# Side-chain substitutions in a minibinder against a HicB-like antitoxin

The starting design is a helical minibinder of 85 residues that lays its second and third helices against its target, a HicB-like antitoxin of toxin-antitoxin system domain-containing protein.

Target sequence: MPVKYELIIYWSESDQAFIVEVPELPGCMADGQTYVEAVTNAEIIIREWIETAQELGRDIPTPKGRLIYA

Starting binder sequence: PSLREQQAALLRELRAERERVKDLSADLLRSVDMMLEMLGDSMRMLARARSAAEREQVARIVRVLRRLFRRVKKRRRRVARARAQ

Structure prediction before any mutation:
Amino acid sequence: MPVKYELIIYWSESDQAFIVEVPELPGCMADGQTYVEAVTNAEIIIREWIETAQELGRDIPTPKGRLIYA
Amino acid sequence: PSLREQQAALLRELRAERERVKDLSADLLRSVDMMLEMLGDSMRMLARARSAAEREQVARIVRVLRRLFRRVKKRRRRVARARAQ
């Protein structure tokens, strides 16, 4: 099933990698040497985060689509 | 190291990281706190485990938490360096 959380992607000069943050899932981050690699890694990490939360009986945040600030 | 020892080590590391991030980034603090909660749940799960399969499930959870934690630490170091400049 497709992952529907908002992703924030940017290049980090200090890490020499693209960073993917998933603001709706605390602690869920990934990286890669290309946009595609970083997003692919993010999908893997998101699924692992969700599976771990489910196994622990924790609520899974519902994807909100585009986040609204303020 | 045993699974219990691995959990204890990760707990100490997460607590130390929490102190480093609590006045640095609200998002990082939220991330560390979630991992502390998940780790606590995994410790309770290990205490109740009665089979090799259940212990392996806990081991997998600990490995995922370690992977997530490494990424959070990298982000914290970057944020700390940026603010020190």
């Amino acid at each position: 099933m497709p992952v529907k959380y908002e992703l924030i992607i940017y290049w980090s000069e200090s890490d020499q990698a693209f960073i993917v943050e998933v603001p709706e899932l605390p602690g869920c981050m990934a990286d890669g040497q290309t946009y595609v690699e970083a997003v692919t890694n993010a999908e893997i990490i998101i699924r692992e985060w969700i599976e771990t939360a489910q196994e622990l009986g924790r609520d899974i945040p519902t994807p909100k689509g585009r986040l609204i600030y303020a | 190291p045993s699974l219990r020892e691995q959990q204890a080590a990760l707990l100490r590391e997460l607590r130390a990281e929490r102190e480093r991030v609590k006045d640095l980034s609200a998002d990082l603090l939220r991330s560390v706190d979630m991992m502390l909660e998940m780790l606590g749940d995994s410790m309770r799960m290990l205490a109740r485990a009665r089979s090799a399969a259940e212990r392996e499930q806990v081991a997998r959870i600990v490995r995922v938490l370690r992977r997530l934690f490494r990424r959070v630490k990298k982000r914290r170091r970057r944020v700390a360096r940026a603010r020190a400049q």

The structures described here are computed rather than measured, as is every verdict on whether a substitution strengthens binding, weakens it or leaves it alone.

The middle of the interface covers a helical face of the target. There the binder's Met38, Met45, Ile61, Val64 and Leu68 meet a largely nonpolar surface around target Trp49, Thr52 and Leu56. Salt bridges border this patch: binder Glu37 and Asp41 pair with target Arg58, binder Arg60 with target Glu55, and binder Arg67 with target Glu48.

Farther along, helix 3 crosses the target's strands and a loop, presenting Arg71, Lys74, Arg75 and Arg78 to the target's acidic Asp31, Glu21 and Asp15. Each variant is compared with the parent, meaning the best design up to that point.

## S42I

Predicted affinity decreases with S42I. In the parent, Ser42 on binder helix 2 only grazes target Leu56. Isoleucine offers more nonpolar surface, but the variant cannot be placed on the target reliably. Its branched side chain may need more room than the site allows, although so faint an original contact explains little.

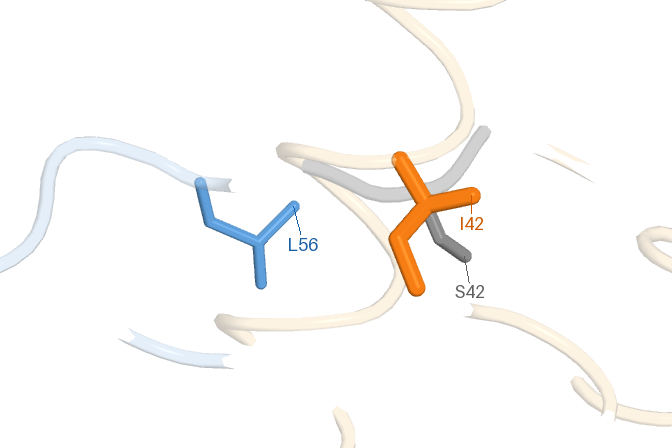
S42I beside target Leu56, with the old side chain in gray, the new one in orange and the target residue in blue. Only one of the repeated predictions is pictured each time, with dashes for its possible hydrogen bonds; only those that persist from model to model count as bonds in the text.

## M45N/R78N

M45N/R78N leaves predicted affinity about where it was, and the parent is kept. On helix 2, Met45 rests against target Leu56, which the shorter asparagine scarcely reaches. On helix 3, Arg78 lies against target Asp15 and Ile19 and forms a salt bridge with the aspartate. Asn78 instead hydrogen-bonds to target Ser12, Ser14 and Asp15, while binder Arg75 gains packing against target Glu21. The new contacts may offset the lost ones, or both substitutions may matter little.

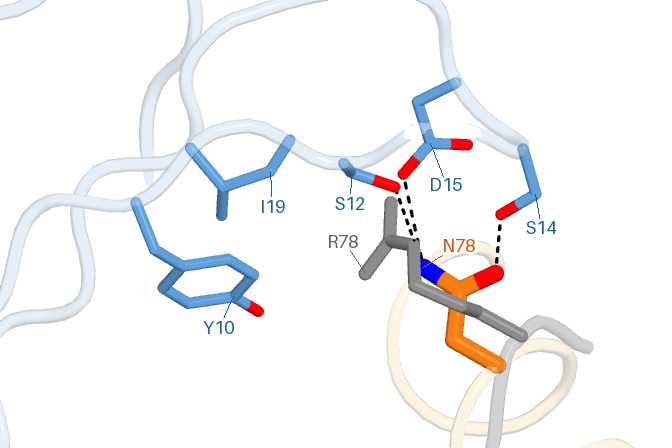
R78N among target Tyr10, Ser12, Ser14, Asp15 and Ile19.

## I61K/L68K

The modelled interface deteriorates under I61K/L68K. Both positions lie on helix 3, where Ile61 covers target Thr52, Glu55 and Leu56, and Leu68 meets target Trp49. No dependable bound arrangement emerges for the variant. A likely reason is the cost of pulling charged amines out of water onto a mostly nonpolar surface, though this pair does not reveal the share of each lysine.

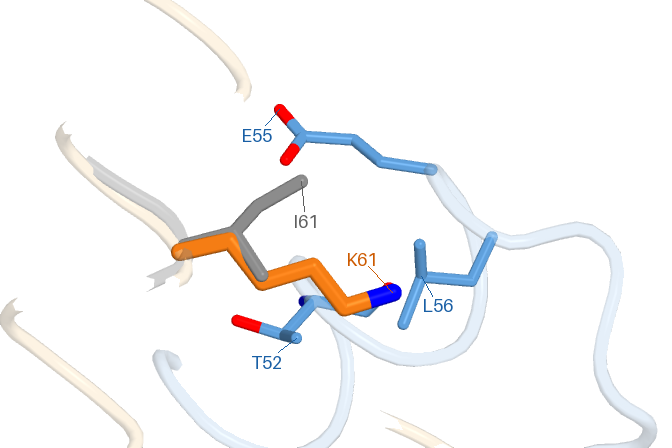
I61K laid onto the parent's pose, near target Thr52, Glu55 and Leu56.

## K74L/R81E

K74L/R81E is expected to hurt binding. Toward the end of helix 3, Lys74 forms a salt bridge with target Asp31, while Arg81 just brushes target Ser14. Leucine cannot make that ion pair, and glutamate brings negative charge toward an acidic part of the target. Poorer charge matching is a reasonable inference, but the variant's placement is uncertain and neither substitution is tested alone.

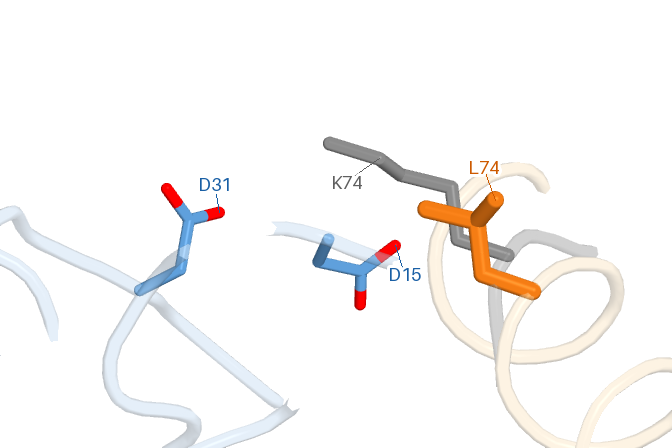
K74L with target Asp15 and Asp31.

## R60L

With R60L, predicted affinity falls. Arg60 on helix 3 pairs with target Glu55 at the border of the nonpolar patch. Leucine suits a helix but offers a carboxylate neither charge nor hydrogen bonds, and the variant has no well-defined position on the target. The result suggests that this salt bridge contributes to the interface.

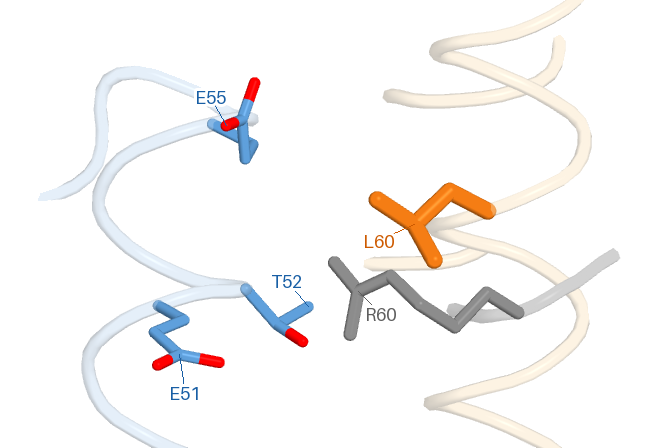
R60L facing target Glu51, Thr52 and Glu55.

## E37A/R60P

The double substitution E37A/R60P lowers predicted affinity. It removes the side chains that link helix 2 to target Arg58 and helix 3 to target Glu55 through salt bridges. Proline also lacks the backbone amide hydrogen used in helical hydrogen bonding, so it may distort helix 3. The resulting complex is too uncertain to separate these possible causes.

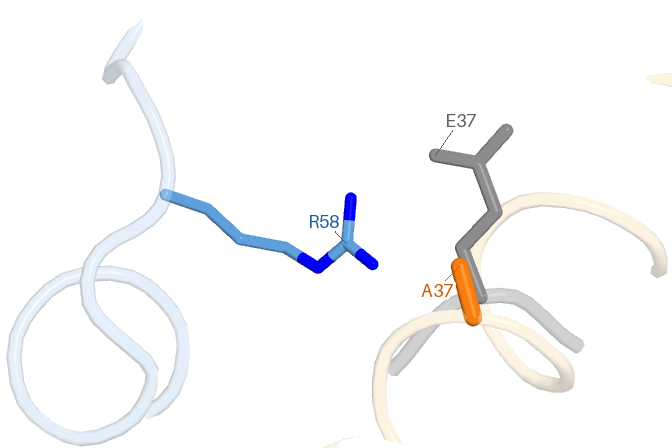
E37A next to target Arg58.

## M38V

M38V makes the modelled interface worse. Met38 extends from helix 2 to target Trp49 and Leu56, in the heart of the nonpolar patch. Valine is also hydrophobic, but it is shorter and branches at the beta carbon, right beside the backbone. It probably cannot span the same distance, although there is no trustworthy model of the bound variant to confirm this.

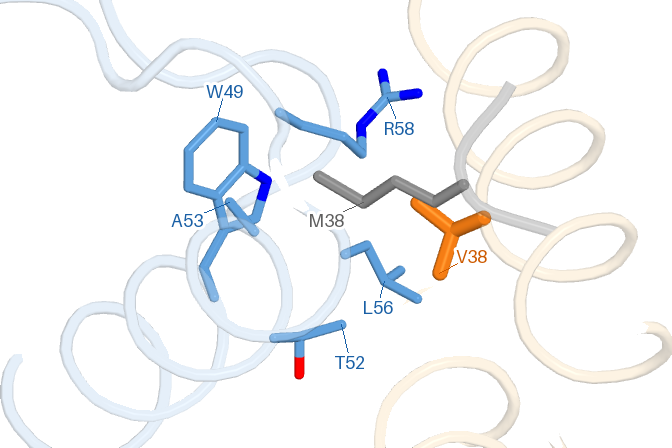
M38V with target Trp49, Thr52, Ala53, Leu56 and Arg58.

## M38E/D41T

Predicted affinity drops sharply for M38E/D41T. Glutamate puts a charge where Met38 met target Trp49 and Leu56. One turn along helix 2, threonine replaces an aspartate that lies against target Leu56 and pairs with target Arg58. The variant finds no convincing fit, plausibly because it disturbs the nonpolar centre and a neighbouring salt bridge together.

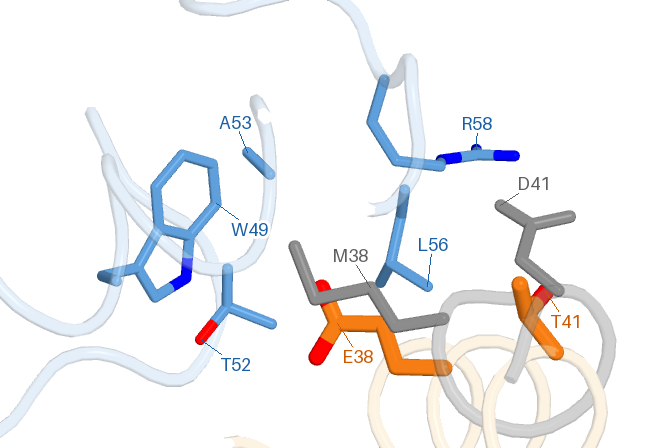
M38E/D41T opposite target Trp49, Thr52, Ala53, Leu56 and Arg58.

## R67Q

R67Q is predicted to be roughly neutral and is not carried forward. Arg67 on helix 3 leans on target Ile45 and forms a salt bridge with target Glu48, whereas glutamine makes only glancing contact with either. Arginine's interactions here apparently bring little net benefit. This can happen at a protein surface, where an ion pair must repay the cost of displacing water and immobilizing a long side chain.

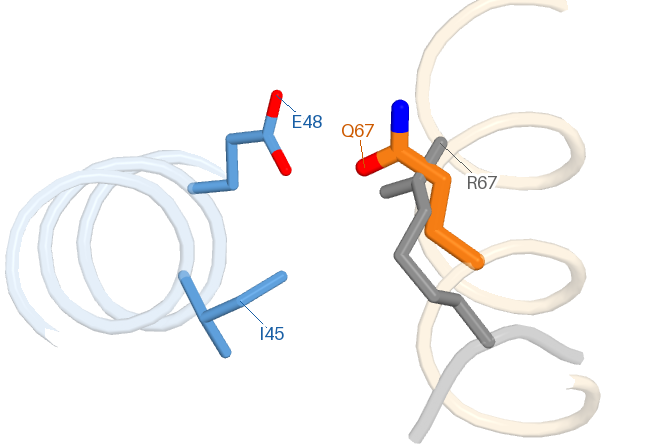
R67Q beside target Ile45 and Glu48.

## I61W/R67E

Combining I61W and R67E decreases predicted affinity. A bulky indole replaces the isoleucine that fits against target Thr52, Glu55 and Leu56, and a negative charge replaces the arginine paired with target Glu48. Crowding and charge repulsion are both possible explanations. With the binding geometry unresolved, the loss cannot be assigned to either substitution.

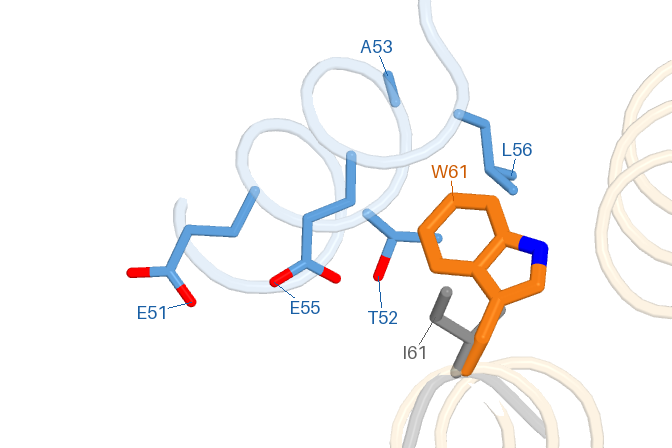
I61W superimposed on the parent's pose, with target Glu51, Thr52, Ala53, Glu55 and Leu56.

## R75K

Predicted affinity increases greatly with R75K, and this variant becomes the parent. Arg75 on helix 3 faces the target's strands, where it hydrogen-bonds to Tyr10, pairs with Glu21 and rests on Met29. Lysine preserves the salt bridge and the methionine contact, and also packs against Glu21. Target Tyr10 now takes a hydrogen bond from binder Arg78.

The slimmer lysine may fit this site better while leaving room for Arg78 to reach the tyrosine. Even a substitution that conserves charge can rearrange its neighbours' contacts.

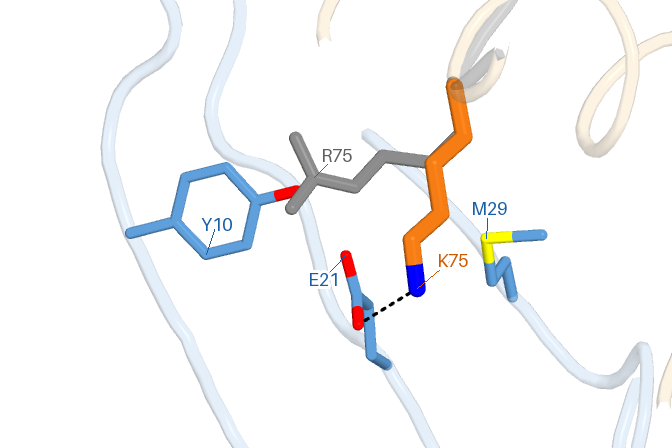
R75K with target Tyr10, Glu21 and Met29.

## K75A

Relative to the new parent, K75A is expected to weaken binding. Alanine still touches target Met29 but loses both the packing and the salt bridge with target Glu21. The hydrogen bond from binder Arg78 to target Tyr10 disappears too. Lysine therefore seems to do more than free up space, with its reach and charge probably contributing directly. Lys75 stays.

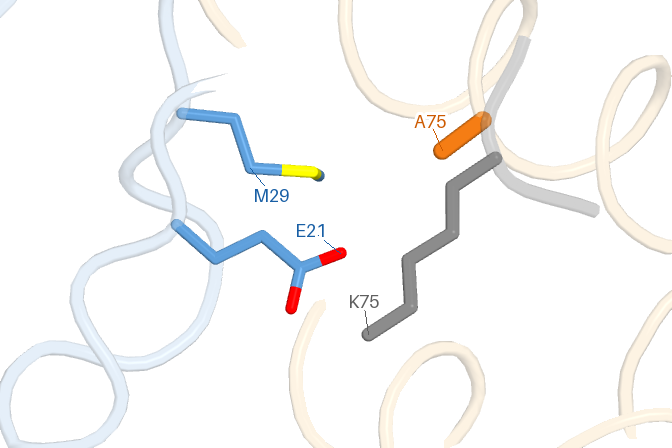
K75A near target Glu21 and Met29.

## M38I

The modelled interface deteriorates severely with M38I. In the current parent, Met38 contacts target Trp49, Ala53 and Leu56, but the isoleucine variant yields no credible complex. Isoleucine is close to methionine in volume, yet shares valine's beta branching and limited reach. Together, M38I and M38V suggest that this position depends on shape as well as hydrophobicity.

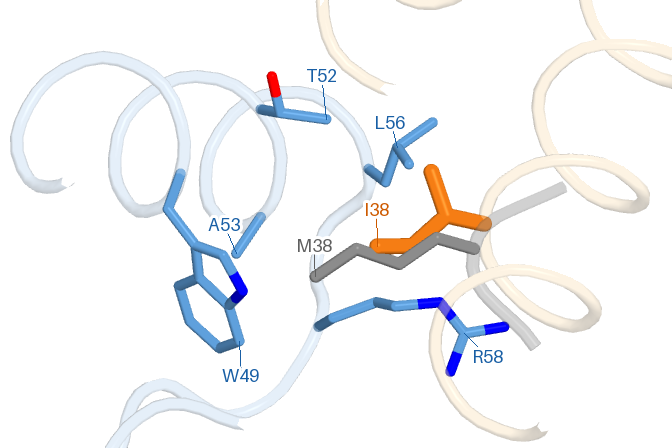
M38I amid target Trp49, Thr52, Ala53, Leu56 and Arg58.

## V64H

V64H reduces predicted affinity. Val64 on helix 3 sits against target Glu48. Histidine keeps that contact and extends to target Trp49 and Thr52, but binder Leu68 loses the contact it makes with target Ile45 in this parent. The larger, more polar ring may be costly to bury and may disturb the packing one turn away. Touching more of the target does not guarantee a better fit.

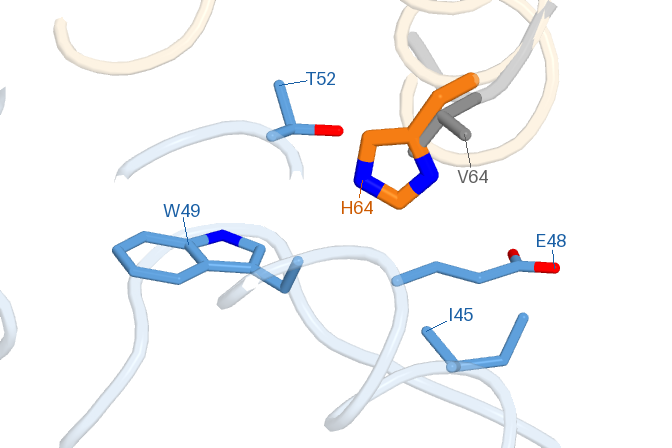
V64H against target Ile45, Glu48, Trp49 and Thr52.

## L68K

On its own, L68K is expected to hurt binding badly. The parent's Leu68 nestles against target Ile45 and Trp49, and with lysine there the binder's placement becomes unreliable. Burying a charge against these nonpolar side chains is the probable cost. This agrees with I61K/L68K, although the different parents prevent any conclusion about I61K alone.

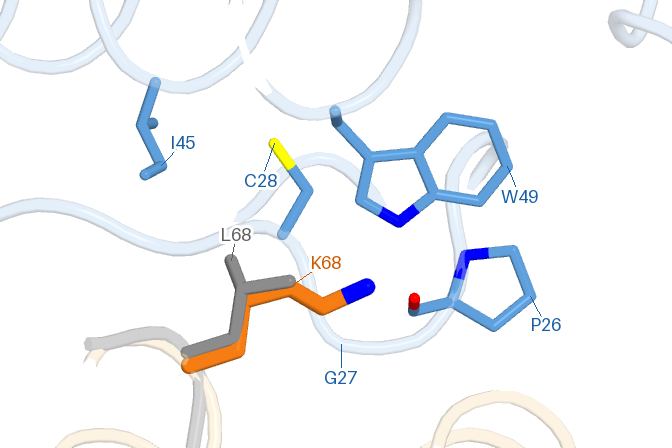
L68K overlaid on the parent's pose, with target Pro26, Gly27, Cys28, Ile45 and Trp49.

## R67K

The modelled interface improves with R67K, which joins R75K in the parent. Just before this substitution, Arg67 pairs with target Glu48 but no longer lies against target Ile45 as it did at the start. Lysine makes both contacts. Its methylene chain plausibly settles on the isoleucine while its amine meets the glutamate. Since glutamine earlier matched an arginine that made both contacts, the benefit probably reflects how comfortably lysine fits, beyond the mere presence of a salt bridge.

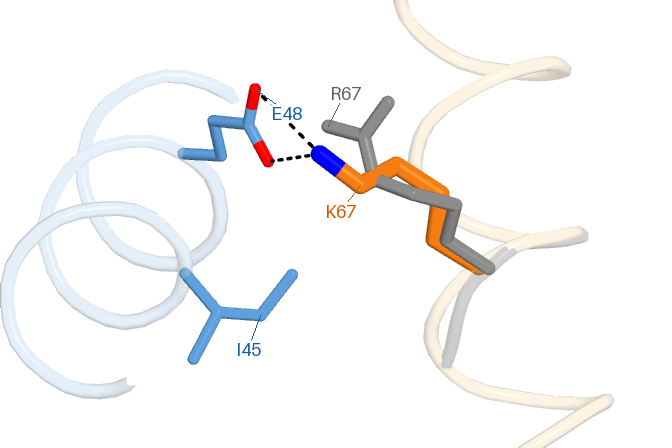
R67K alongside target Ile45 and Glu48.

## E37Q

Predicted affinity is essentially unchanged by E37Q, so the parent retains Glu37. On helix 2, this glutamate lies against target Arg58 and forms a salt bridge with it. Glutamine keeps the packing and supplies a hydrogen bond instead. A neutral polar partner appears sufficient, perhaps because binder Asp41 already offers that arginine a negative charge.

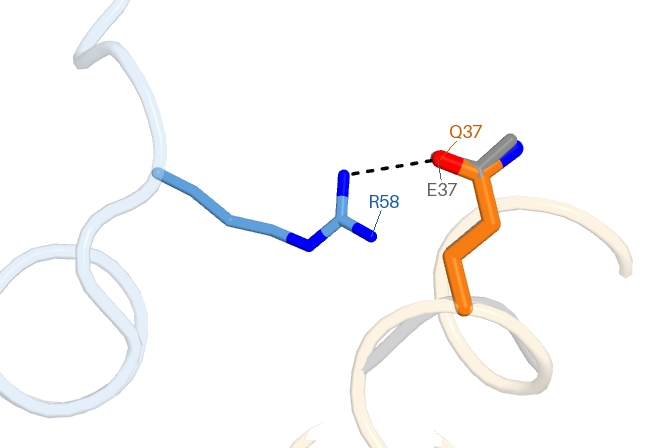
E37Q with target Arg58.

## V64Y

V64Y brings a large decrease in predicted affinity. Where valine meets only target Glu48, tyrosine contacts target Glu48, Trp49 and Thr52 and hydrogen-bonds to the target backbone at Ile45 and Trp49. Meanwhile, binder Leu68 loses target Ile45 and Trp49, binder Arg81 loses its packing against target Ser14, and binder Arg44 comes close to the like-charged target Arg58.

As with histidine, a ring at position 64 seems to gain its contacts at the expense of Leu68. The larger ring goes with the greater disruption and the poorer outcome.

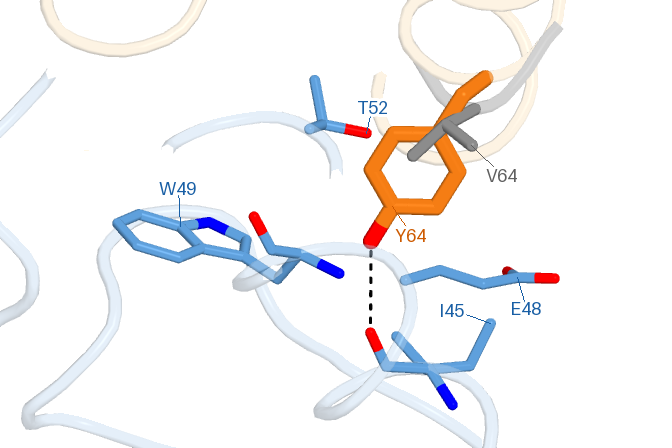
V64Y among target Ile45, Glu48, Trp49 and Thr52.

## M38W/R71H

M38W/R71H is expected to help binding, and both substitutions are carried forward. On helix 2, Trp38 keeps methionine's contacts with target Trp49, Ala53 and Leu56 and adds target Thr52 and Arg58. On helix 3, His71 rests on target Met29 and Ala30, as Arg71 does in the parent. Elsewhere, binder Lys74 regains its salt bridge with target Asp31, binder Val72 loses contact with target Met29, and binder Arg44 approaches the positive charge of target Arg58.

Broader coverage of the nonpolar patch by the indole is a plausible explanation, consistent with the poor results for shorter, beta-branched residues. Neither substitution is tested alone, however, so the gain belongs to the pair.

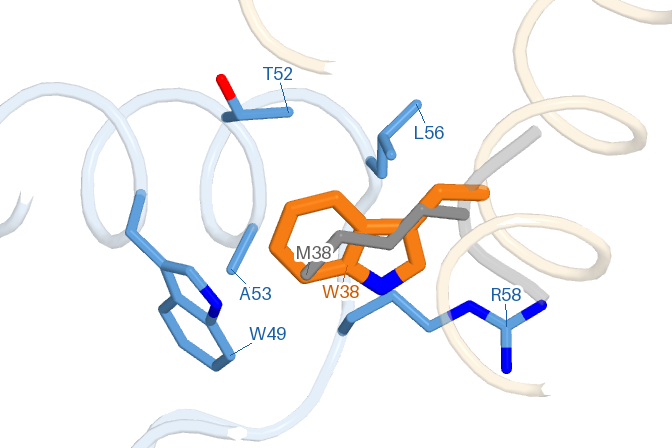
M38W against target Trp49, Thr52, Ala53, Leu56 and Arg58.

## The final design: M38W/R67K/R71H/R75K

The best design of the series carries M38W/R67K/R71H/R75K. Its predicted affinity is far higher than that of the starting design, and its interface is modelled with confidence.

Final binder sequence: PSLREQQAALLRELRAERERVKDLSADLLRSVDMMLEWLGDSMRMLARARSAAEREQVARIVRVLRKLFRHVKKKRRRVARARAQ

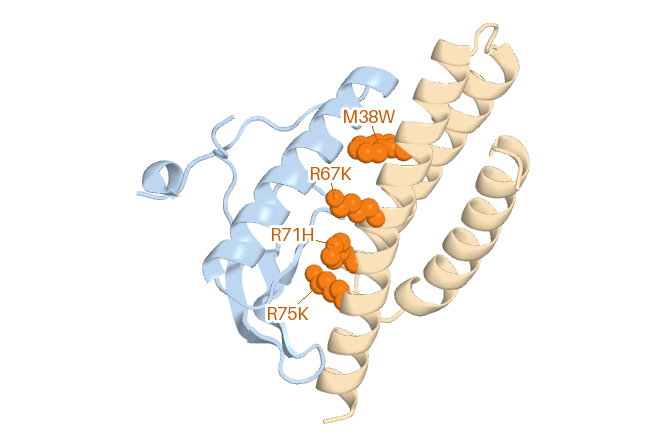
The whole final complex, with the target in pale blue, the binder in pale orange and the side chains that differ from the start as orange spheres.

## What this target wants from a binder

The predictions favor a nonpolar centre over target Ile45, Trp49, Thr52, Ala53 and Leu56, supplied by binder positions 38, 61 and 68. Position 38 suits a hydrophobic side chain with reach, either methionine or, best in combination with His71, tryptophan. Leucine suits position 68, and a compact valine at 64 appears to let it stay seated. Isoleucine remains the choice at 61, though its alternatives are tested only in pairs.

Around that centre, the predictions favor positive side chains on helix 3 opposite the target's acids: Arg60 for Glu55, Lys67 for Glu48, Lys75 for Glu21 and, on less direct evidence, Lys74 for Asp31. Lysine is preferred to arginine at 67 and especially at 75. Other sites are more forgiving, with glutamine tolerated at 37 and asparagines tolerated together at 45 and 78.

The computed results argue against beta-branched residues at 38, bulky rings at 64, isoleucine at 42, charge within the nonpolar centre, and removal of the basic side chains at 60 and 75. They also discourage gaining contacts at one position by displacing a well-packed neighbour.